# Mutating a minibinder against a Rieske domain-containing protein

The target is a Rieske domain-containing protein from an unclassified *Oleiphilus*.

Target sequence: MSHYHHVCSLEDLKKAQTLGYEIEDHEGFLVMNNTNVLAYRNSCPHIGMNLEFSENTFLEPDGRYIQCAMHGALFEIDTGLCIHGPCLNQYLEPVQVKVEDDQVLVSI

Starting binder: QRTLKEKIKAFAGELSFDMAAAFLDAFGIPESEQAEYIGIPGEEFRRRYARWRAEGASPEMVAYHRRQAEKVRRYLREQ

Here is the predicted structure of the unmutated complex.
Amino acid sequence: MSHYHHVCSLEDLKKAQTLGYEIEDHEGFLVMNNTNVLAYRNSCPHIGMNLEFSENTFLEPDGRYIQCAMHGALFEIDTGLCIHGPCLNQYLEPVQVKVEDDQVLVSI
Amino acid sequence: QRTLKEKIKAFAGELSFDMAAAFLDAFGIPESEQAEYIGIPGEEFRRRYARWRAEGASPEMVAYHRRQAEKVRRYLREQ
């Protein structure tokens, strides 16, 4: 049976735009894309390191792409597809996410 | 098979100076040896390393790289 775990309120995610989380051994992050909430495993396909240097900072400065701090790899927000860097054409691992009663939940 | 040192040198060569210095510090490689890993003249290295330590090596950045060092060592051994 799939289990959803609470991460944050939708309001907090909207303010932050991107937010890292950890649930047991699972490390992930959330991204707002317009009205959509997306989640990915916090593991760069290149080496498996966490993507972010600074807490909760997962986008490049202009907010157009998810950025891995290592080699500056860029990923499309909607698909997780790497479009630049050593992991070109590889994907971030998506995590199932839903919003219920203004709360953001992920399935591990 | 390459040695772990050779793998670290290759890995550092793929990085920007700030990233390479941060990881080499986290791996415990002394400043005096890092220029060889990064592949620049020692005098140039010392100037850039001093600037990075003064301006770029925040406690948050140092802590991040220490945590990632274990993941990177494991990755490199498996290469």
């Amino acid at each position: 049976m799939s289990h959803y775990h609470h991460v944050c309120s939708l309001e907090d995610l909207k303010k932050a735009q991107t937010l890292g989380y950890e649930i047991e051994d699972h490390e992930g992050f959330l991204v707002m894309n317009n009205t959509n909430v997306l989640a990915y495993r916090n593991s760069c396909p290149h080496i498996g390191m966490n993507l972010e240097f600074s807490e909760n900072t997962f986008l490049e400065p202009d907010g157009r792409y998810i950025q891995c701090a290592m080699h500056g790899a860029l990923f499309e927000i909607d698909t997780g597809l790497c479009i630049h860097g050593p992991c070109l054409n590889q994907y971030l691992e998506p995590v199932q996410v839903k919003v219920e009663d203004d709360q953001v939940l992920v399935s591990i | 098979q390459r040695t772990l040192k050779e793998k670290i040198k290759a890995f550092a060569g793929e990085l920007s100076f700030d990233m390479a210095a941060a990881f080499l510090d986290a791996f415990g490689i002394p400043e005096s040896e890092q220029a060889e890993y990064i592949g620049i003249p020692g005098e140039e290295f010392r100037r850039r390393y001093a600037r990075w330590r003064a301006e770029g090596a925040s406690p948050e950045m140092v802590a991040y790289h220490r945590r990632q060092a274990e993941k990177v060592r494991r990755y490199l051994r498996e290469q």

All structures and binding outcomes here are predicted by computation rather than measured.

## Gly56Tyr/Tyr64Phe

Binder Gly56 lies in a loop and Tyr64 in helix 5; neither has assignable contacts, because the starting design cannot be placed reliably. The mutant is expected to be a stronger binder and becomes the parent for further mutations. Tyr56 rests against target Phe53, and Phe64 lies along target Glu52 to Glu55. Together the rings may anchor this target loop.

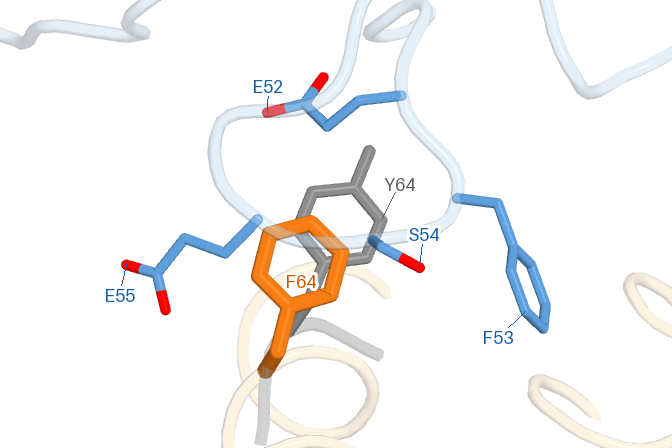
Tyr64Phe, with the old binder overlaid on the new pose: old side chain gray, new orange, and target Glu52 to Glu55 blue. In every panel, a dashed line is a polar contact in that particular model; the text goes by what most predictions agree on, which may be fewer bonds.

## Leu15Ser/Gln68Arg

The binder's loop residue Leu15 touches target Met70, while Gln68 in helix 5 hydrogen-bonds to target Asn50. A weaker binder is expected. The mutant has no dependable placement, possibly because serine cannot cover the methionine as leucine does.

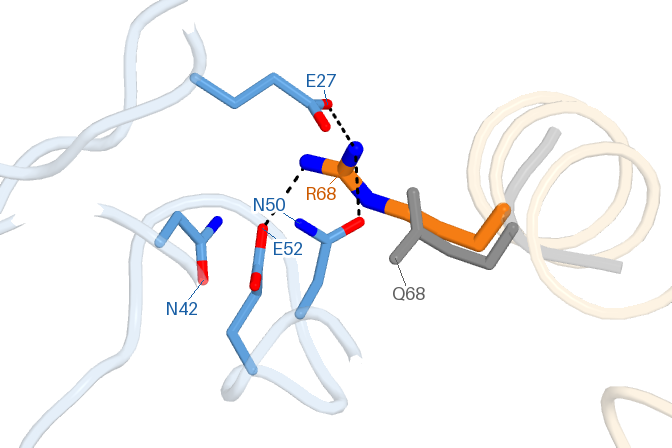
Gln68Arg with target Glu27, Asn42, Asn50 and Glu52.

## Glu14Thr/Leu15Ser/Gln68Arg

The same pair is joined by a mutation at binder Glu14, in helix 1, which makes a backbone hydrogen bond with target His71. This mutant, too, is expected to be a weaker binder than the parent. Its position remains uncertain, so Thr14 evidently does not rescue the pair.

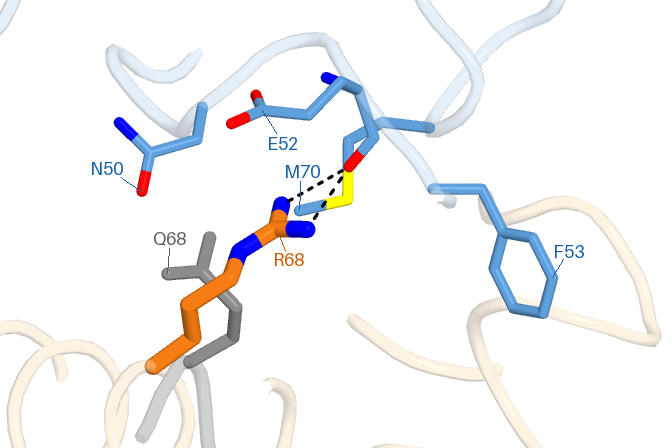
Gln68Arg with target Asn50, Glu52, Phe53 and Met70.

## Gln68Asn/Lys71Glu

Both parent residues, in helix 5, hydrogen-bond to target Asn50, and Lys71 forms a salt bridge with target Glu27. The prediction is a much weaker binder, with no settled orientation. Charge reversal probably repels Glu27, although shortening residue 68 may also cost.

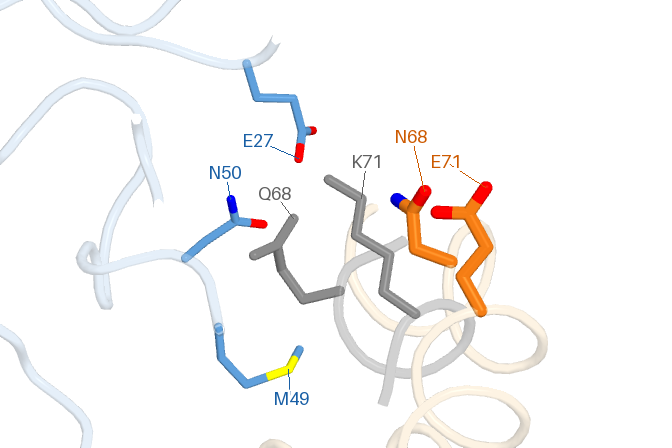
Lys71Glu and Gln68Asn overlaid on the parent's pose, with target Glu27, Met49 and Asn50.

## Leu15Arg/Arg67Thr

Binder Leu15 meets target Met70, and Arg67 in helix 5 pairs with the charge of target Glu55. Replacing both is expected to give a far weaker binder. No reliable complex emerges, perhaps because a hydrophobic contact and a salt bridge disappear together.

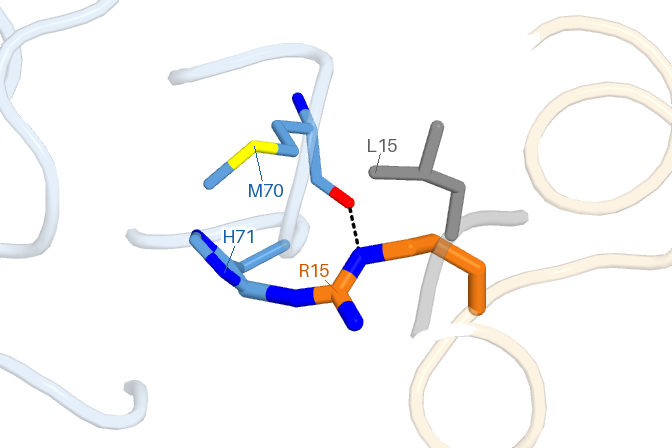
Leu15Arg with target Met70 and His71.

## Glu14Tyr/Leu15Ser/Met19Val

Binder Glu14 and Leu15 touch target His71 and Met70 respectively; Met19, in helix 2, spans target Phe53, Ala69 and Met70. This combination is expected to bind much more weakly and cannot be positioned with confidence. Serine and valine may be too short to cover this nonpolar patch.

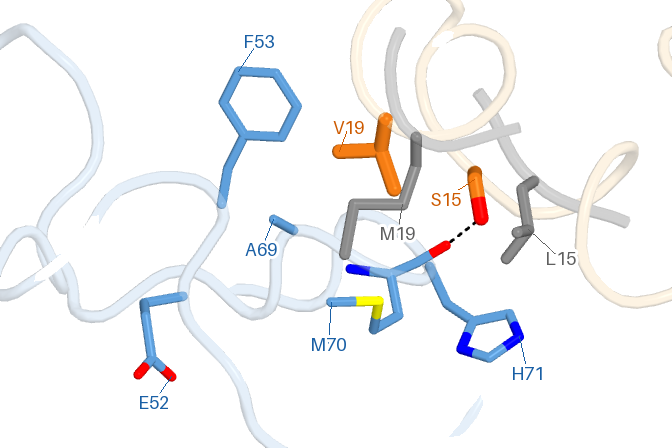
Met19Val and Leu15Ser with target Phe53, Ala69, Met70 and His71.

## Glu14Thr/Phe23Leu/Met61Gln

In the parent, Glu14 contacts target His71, Phe23 (helix 2) target Met70, and Met61 (helix 5) target Phe53 and Ser54. A stronger binder is expected, and all three mutations are kept.

Thr14 hydrogen-bonds to target His71, and Gln61 to target Ser54 and the Phe53 backbone. Leu23 makes no lasting contact, while binder Tyr75 now reaches target Ile47. The new hydrogen bonds plausibly outweigh the lost packing.

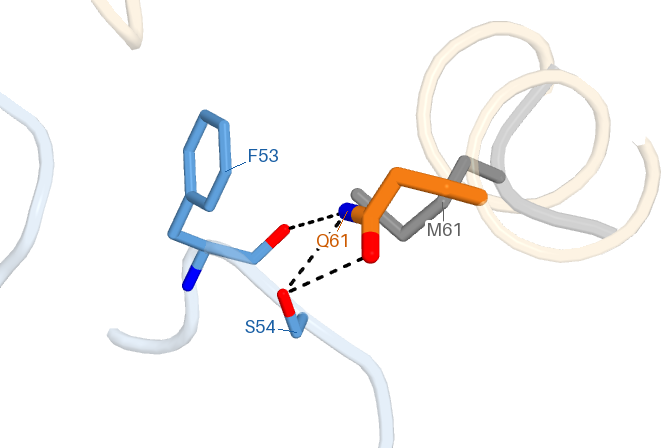
Met61Gln with target Phe53 and Ser54.

## Met19Asn/Gln61Tyr

Binder Met19 covers target Phe53, Ala69 and Met70, while Gln61 bonds to target Phe53 and Ser54. The mutant is expected to be a far weaker binder and lacks a convincing placement. Polar asparagine probably suits the nonpolar patch poorly, and tyrosine is unlikely to reproduce glutamine's bonding geometry.

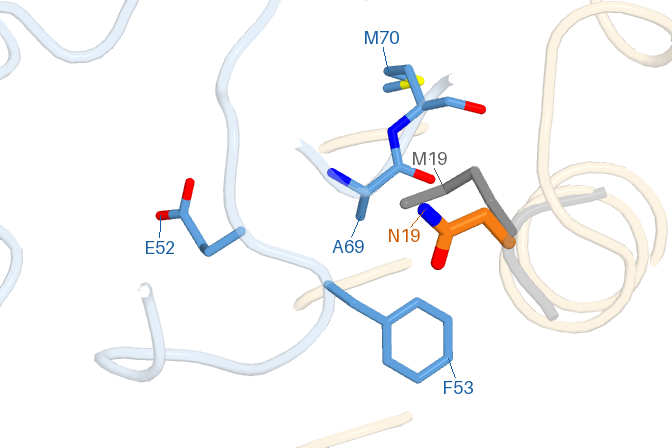
Met19Asn overlaid on the parent's pose, with target Glu52, Phe53, Ala69 and Met70.

## Thr14His/Ser16Met

Binder Thr14 hydrogen-bonds to target His71, and loop residue Ser16 grazes target Ala69 and Met70. Predicted binding is essentially unchanged, so the parent stays. His14 loses the hydrogen bond, but Met16 contacts target Ala69, His71 and Gly72 and bonds backbone to backbone with target Met70. Binder Val72 also meets target Met49. Gains and losses may cancel.

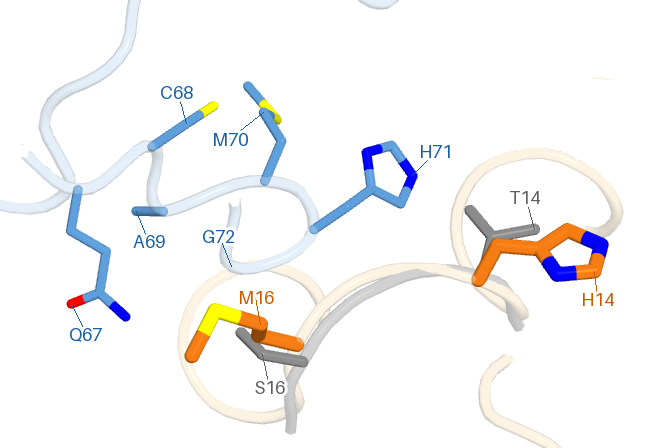
Ser16Met and Thr14His with target Gln67 to Gly72.

## Gly13Ala/Trp52Phe

Binder Gly13, in helix 1, has no persistent target contact, and Trp52, in helix 4, only brushes target Phe53. The mutant is expected to be a stronger binder and becomes the parent. Its contacts are unchanged and do not explain why, though alanine may stabilize the helix.

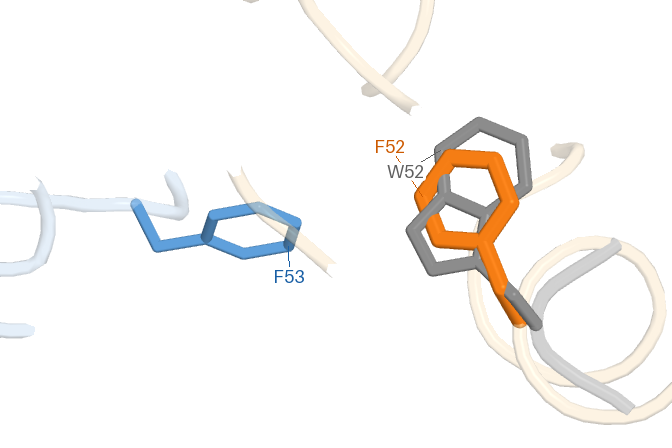
Trp52Phe with target Phe53.

## Leu15Pro/Tyr56His/Gln61Met

Binder Leu15 now touches target Met70 and His71, Tyr56 meets target Phe53, and Gln61 bonds to target Phe53 and Ser54. A much weaker binder is expected. Pro15 retains only the Met70 contact; His56 and Met61 both touch Phe53, but glutamine's hydrogen bonds are gone. These losses seemingly outweigh added packing by binder Thr14 and a salt bridge from Arg67 to target Glu55.

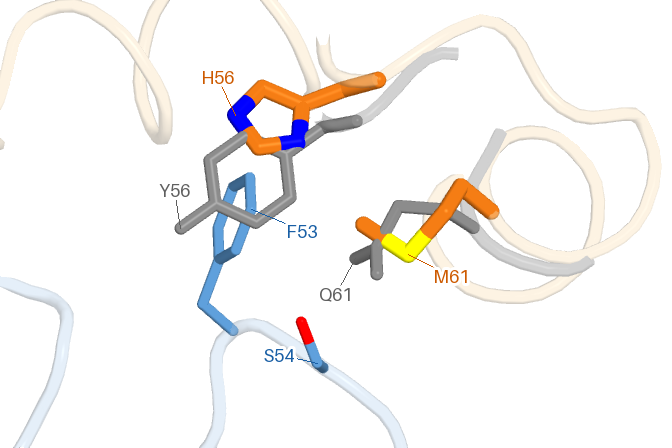
Gln61Met and Tyr56His with target Phe53 and Ser54.

## His65Asp/Gln68Arg

In binder helix 5, His65 touches target Phe53 and bonds to its backbone; Gln68 touches target Asn50 and bonds to the target's Glu52 backbone. The mutant is expected to be a far stronger binder, and both mutations carry forward.

Arg68 takes over the hydrogen bond to the Phe53 backbone, while Asp65 makes little contact. Gln68Arg fares worse alongside Leu15Ser in an earlier parent, suggesting that its value depends on context or that serine causes those losses.

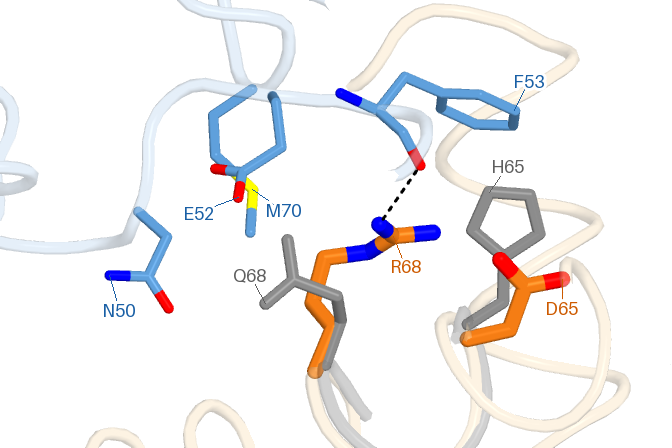
Gln68Arg and His65Asp with target Asn50, Glu52, Phe53 and Met70.

## Phe52Tyr/Arg68Met

Binder Phe52 skims target Phe53, whose backbone bonds to binder Arg68. Much weaker binding is predicted. Tyr52 stays peripheral, Met68 lies against target Met70, and binder Phe11 loses target His71. A likely cause is that methionine's side chain cannot donate arginine's hydrogen bond.

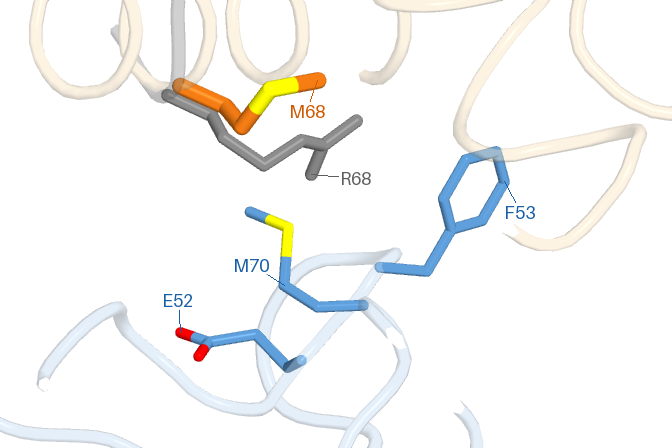
Arg68Met with target Glu52, Phe53 and Met70.

## Asp18Met/Met19Leu/Arg68Met

Binder Asp18 (helix 2), Met19 and Arg68 all engage target Phe53, with Met19 also reaching target Ala69 and Met70. The expectation is again a far weaker binder. Met18 scarcely reaches Phe53, Leu19 loses Ala69, and binder Phe11 leaves target Met70 and His71. Both Met68 mutants lack the backbone hydrogen bond, suggesting a shared cause without isolating it.

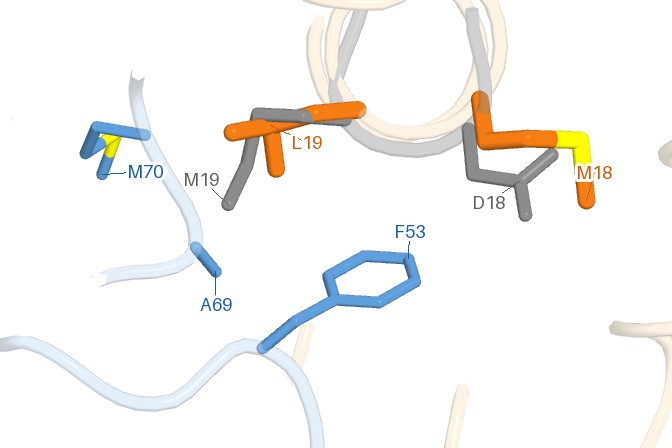
Met19Leu and Asp18Met with target Phe53, Ala69 and Met70.

## Ala50Arg/Gln61Ser

Binder Ala50, in helix 4, makes no consistent contact, whereas Gln61 bonds to target Phe53 and Ser54. This mutant is expected to be a weaker binder. Neither new residue holds onto the target; serine is probably too short to replace glutamine.

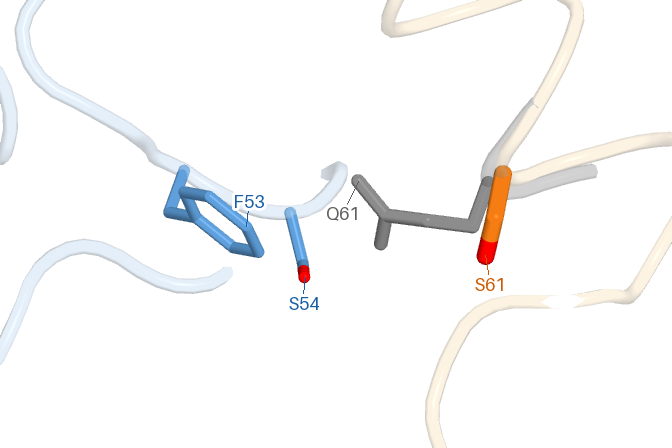
Gln61Ser with target Phe53 and Ser54.

## Tyr56Met/Tyr75Arg

Binder Tyr56 rests on target Phe53, and Tyr75, in helix 5, on target Ile47 and Met49. Binding is predicted to weaken. Met56 keeps its contact, while Arg75 touches Met49 and bonds to the backbone of target Ile47 and Gly48. Binder Thr14 and Ser16 also gain hydrogen bonds, but Phe11 and Leu15 lose packing, which may matter more.

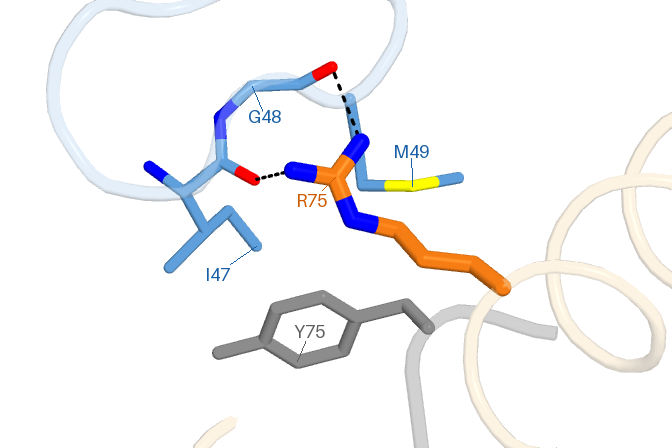
Tyr75Arg with target Ile47, Gly48 and Met49.

## Tyr56Glu/Asp65Leu

Binder Tyr56 lies against target Phe53, which binder Asp65 only grazes. A weaker binder is expected. Leu65 gains contact with Phe53, but binder Glu56, Asp18 and Ala22 no longer hold it, and Arg68 shifts to target Asn50 and Glu52. Its new salt bridge with Glu52 apparently cannot compensate.

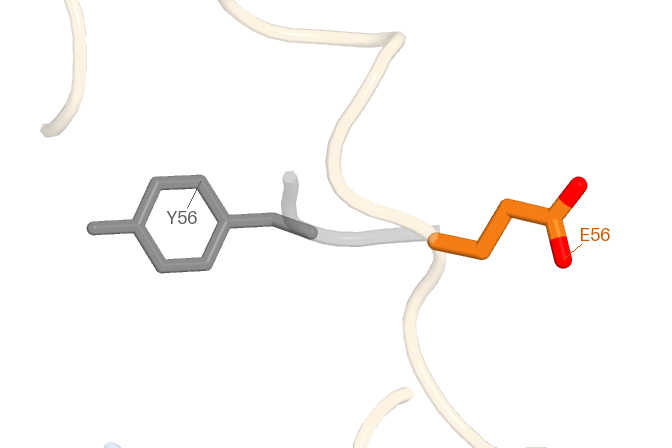
Tyr56Glu, with the old binder overlaid on the new pose and no target residue near enough to draw.

## Phe64Tyr/Tyr75Arg

Binder Phe64 lines target Glu52 to Glu55, and Tyr75 covers target Ile47 and Met49. The mutant is expected to be a much weaker binder. Tyr64 adds a hydrogen bond to target Glu52, and Arg75 trades Ile47 packing for a bond to the target's Gly48 backbone. As in the other Arg75 mutant, binder Phe11 loses target Met70 and His71, so added polar contacts again seem poor substitutes for packing.

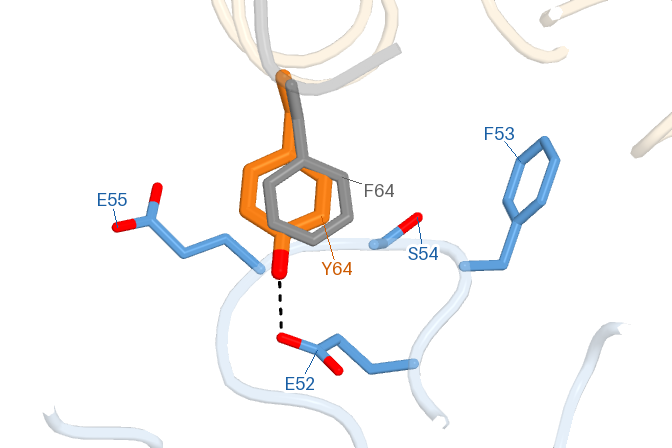
Phe64Tyr with target Glu52 to Glu55.

## The resulting design

The best design carries Gly13Ala/Glu14Thr/Phe23Leu/Trp52Phe/Gly56Tyr/Met61Gln/Tyr64Phe/His65Asp/Gln68Arg. It has a confidently modelled interface and is expected to be a far stronger binder than the starting design.

Final sequence: QRTLKEKIKAFAATLSFDMAAALLDAFGIPESEQAEYIGIPGEEFRRRYARFRAEYASPEQVAFDRRRAEKVRRYLREQ

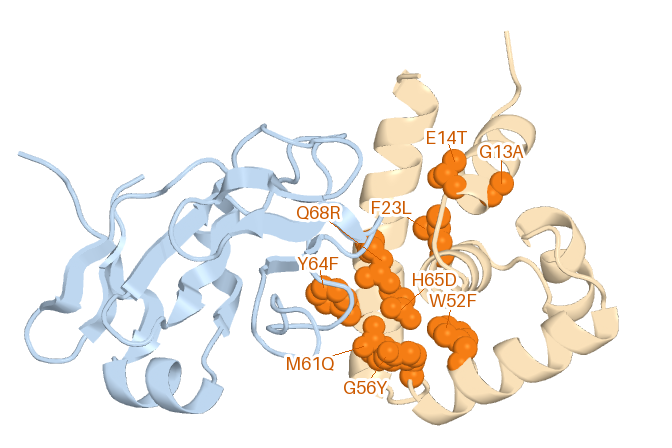
The final complex, with the target pale blue, the binder pale orange and mutated side chains as orange spheres.

## What this target wants

The predictions favor surrounding target Phe53 with binder Tyr56, Phe64, Met19, Asp18 and Ala22, while long hydrogen-bond donors, Gln61 and Arg68 (introduced with Asp65), reach its backbone. Hydrophobic binder Phe11, Leu15 and Met19 cover target Met70, and Thr14 bonds to target His71. Aromatic Tyr75 covers target Ile47 and Met49, and positively charged Lys71 pairs with target Glu27.

Although the mutations come in groups and individual blame is uncertain, the predictions disfavor polar residues or proline at binder position 15, shorter side chains at 19, methionine at 68, negative charge at 71 and arginine at 75. They also discourage replacing Tyr56 or Gln61, or adding hydrogen bonds at the expense of Phe11's packing.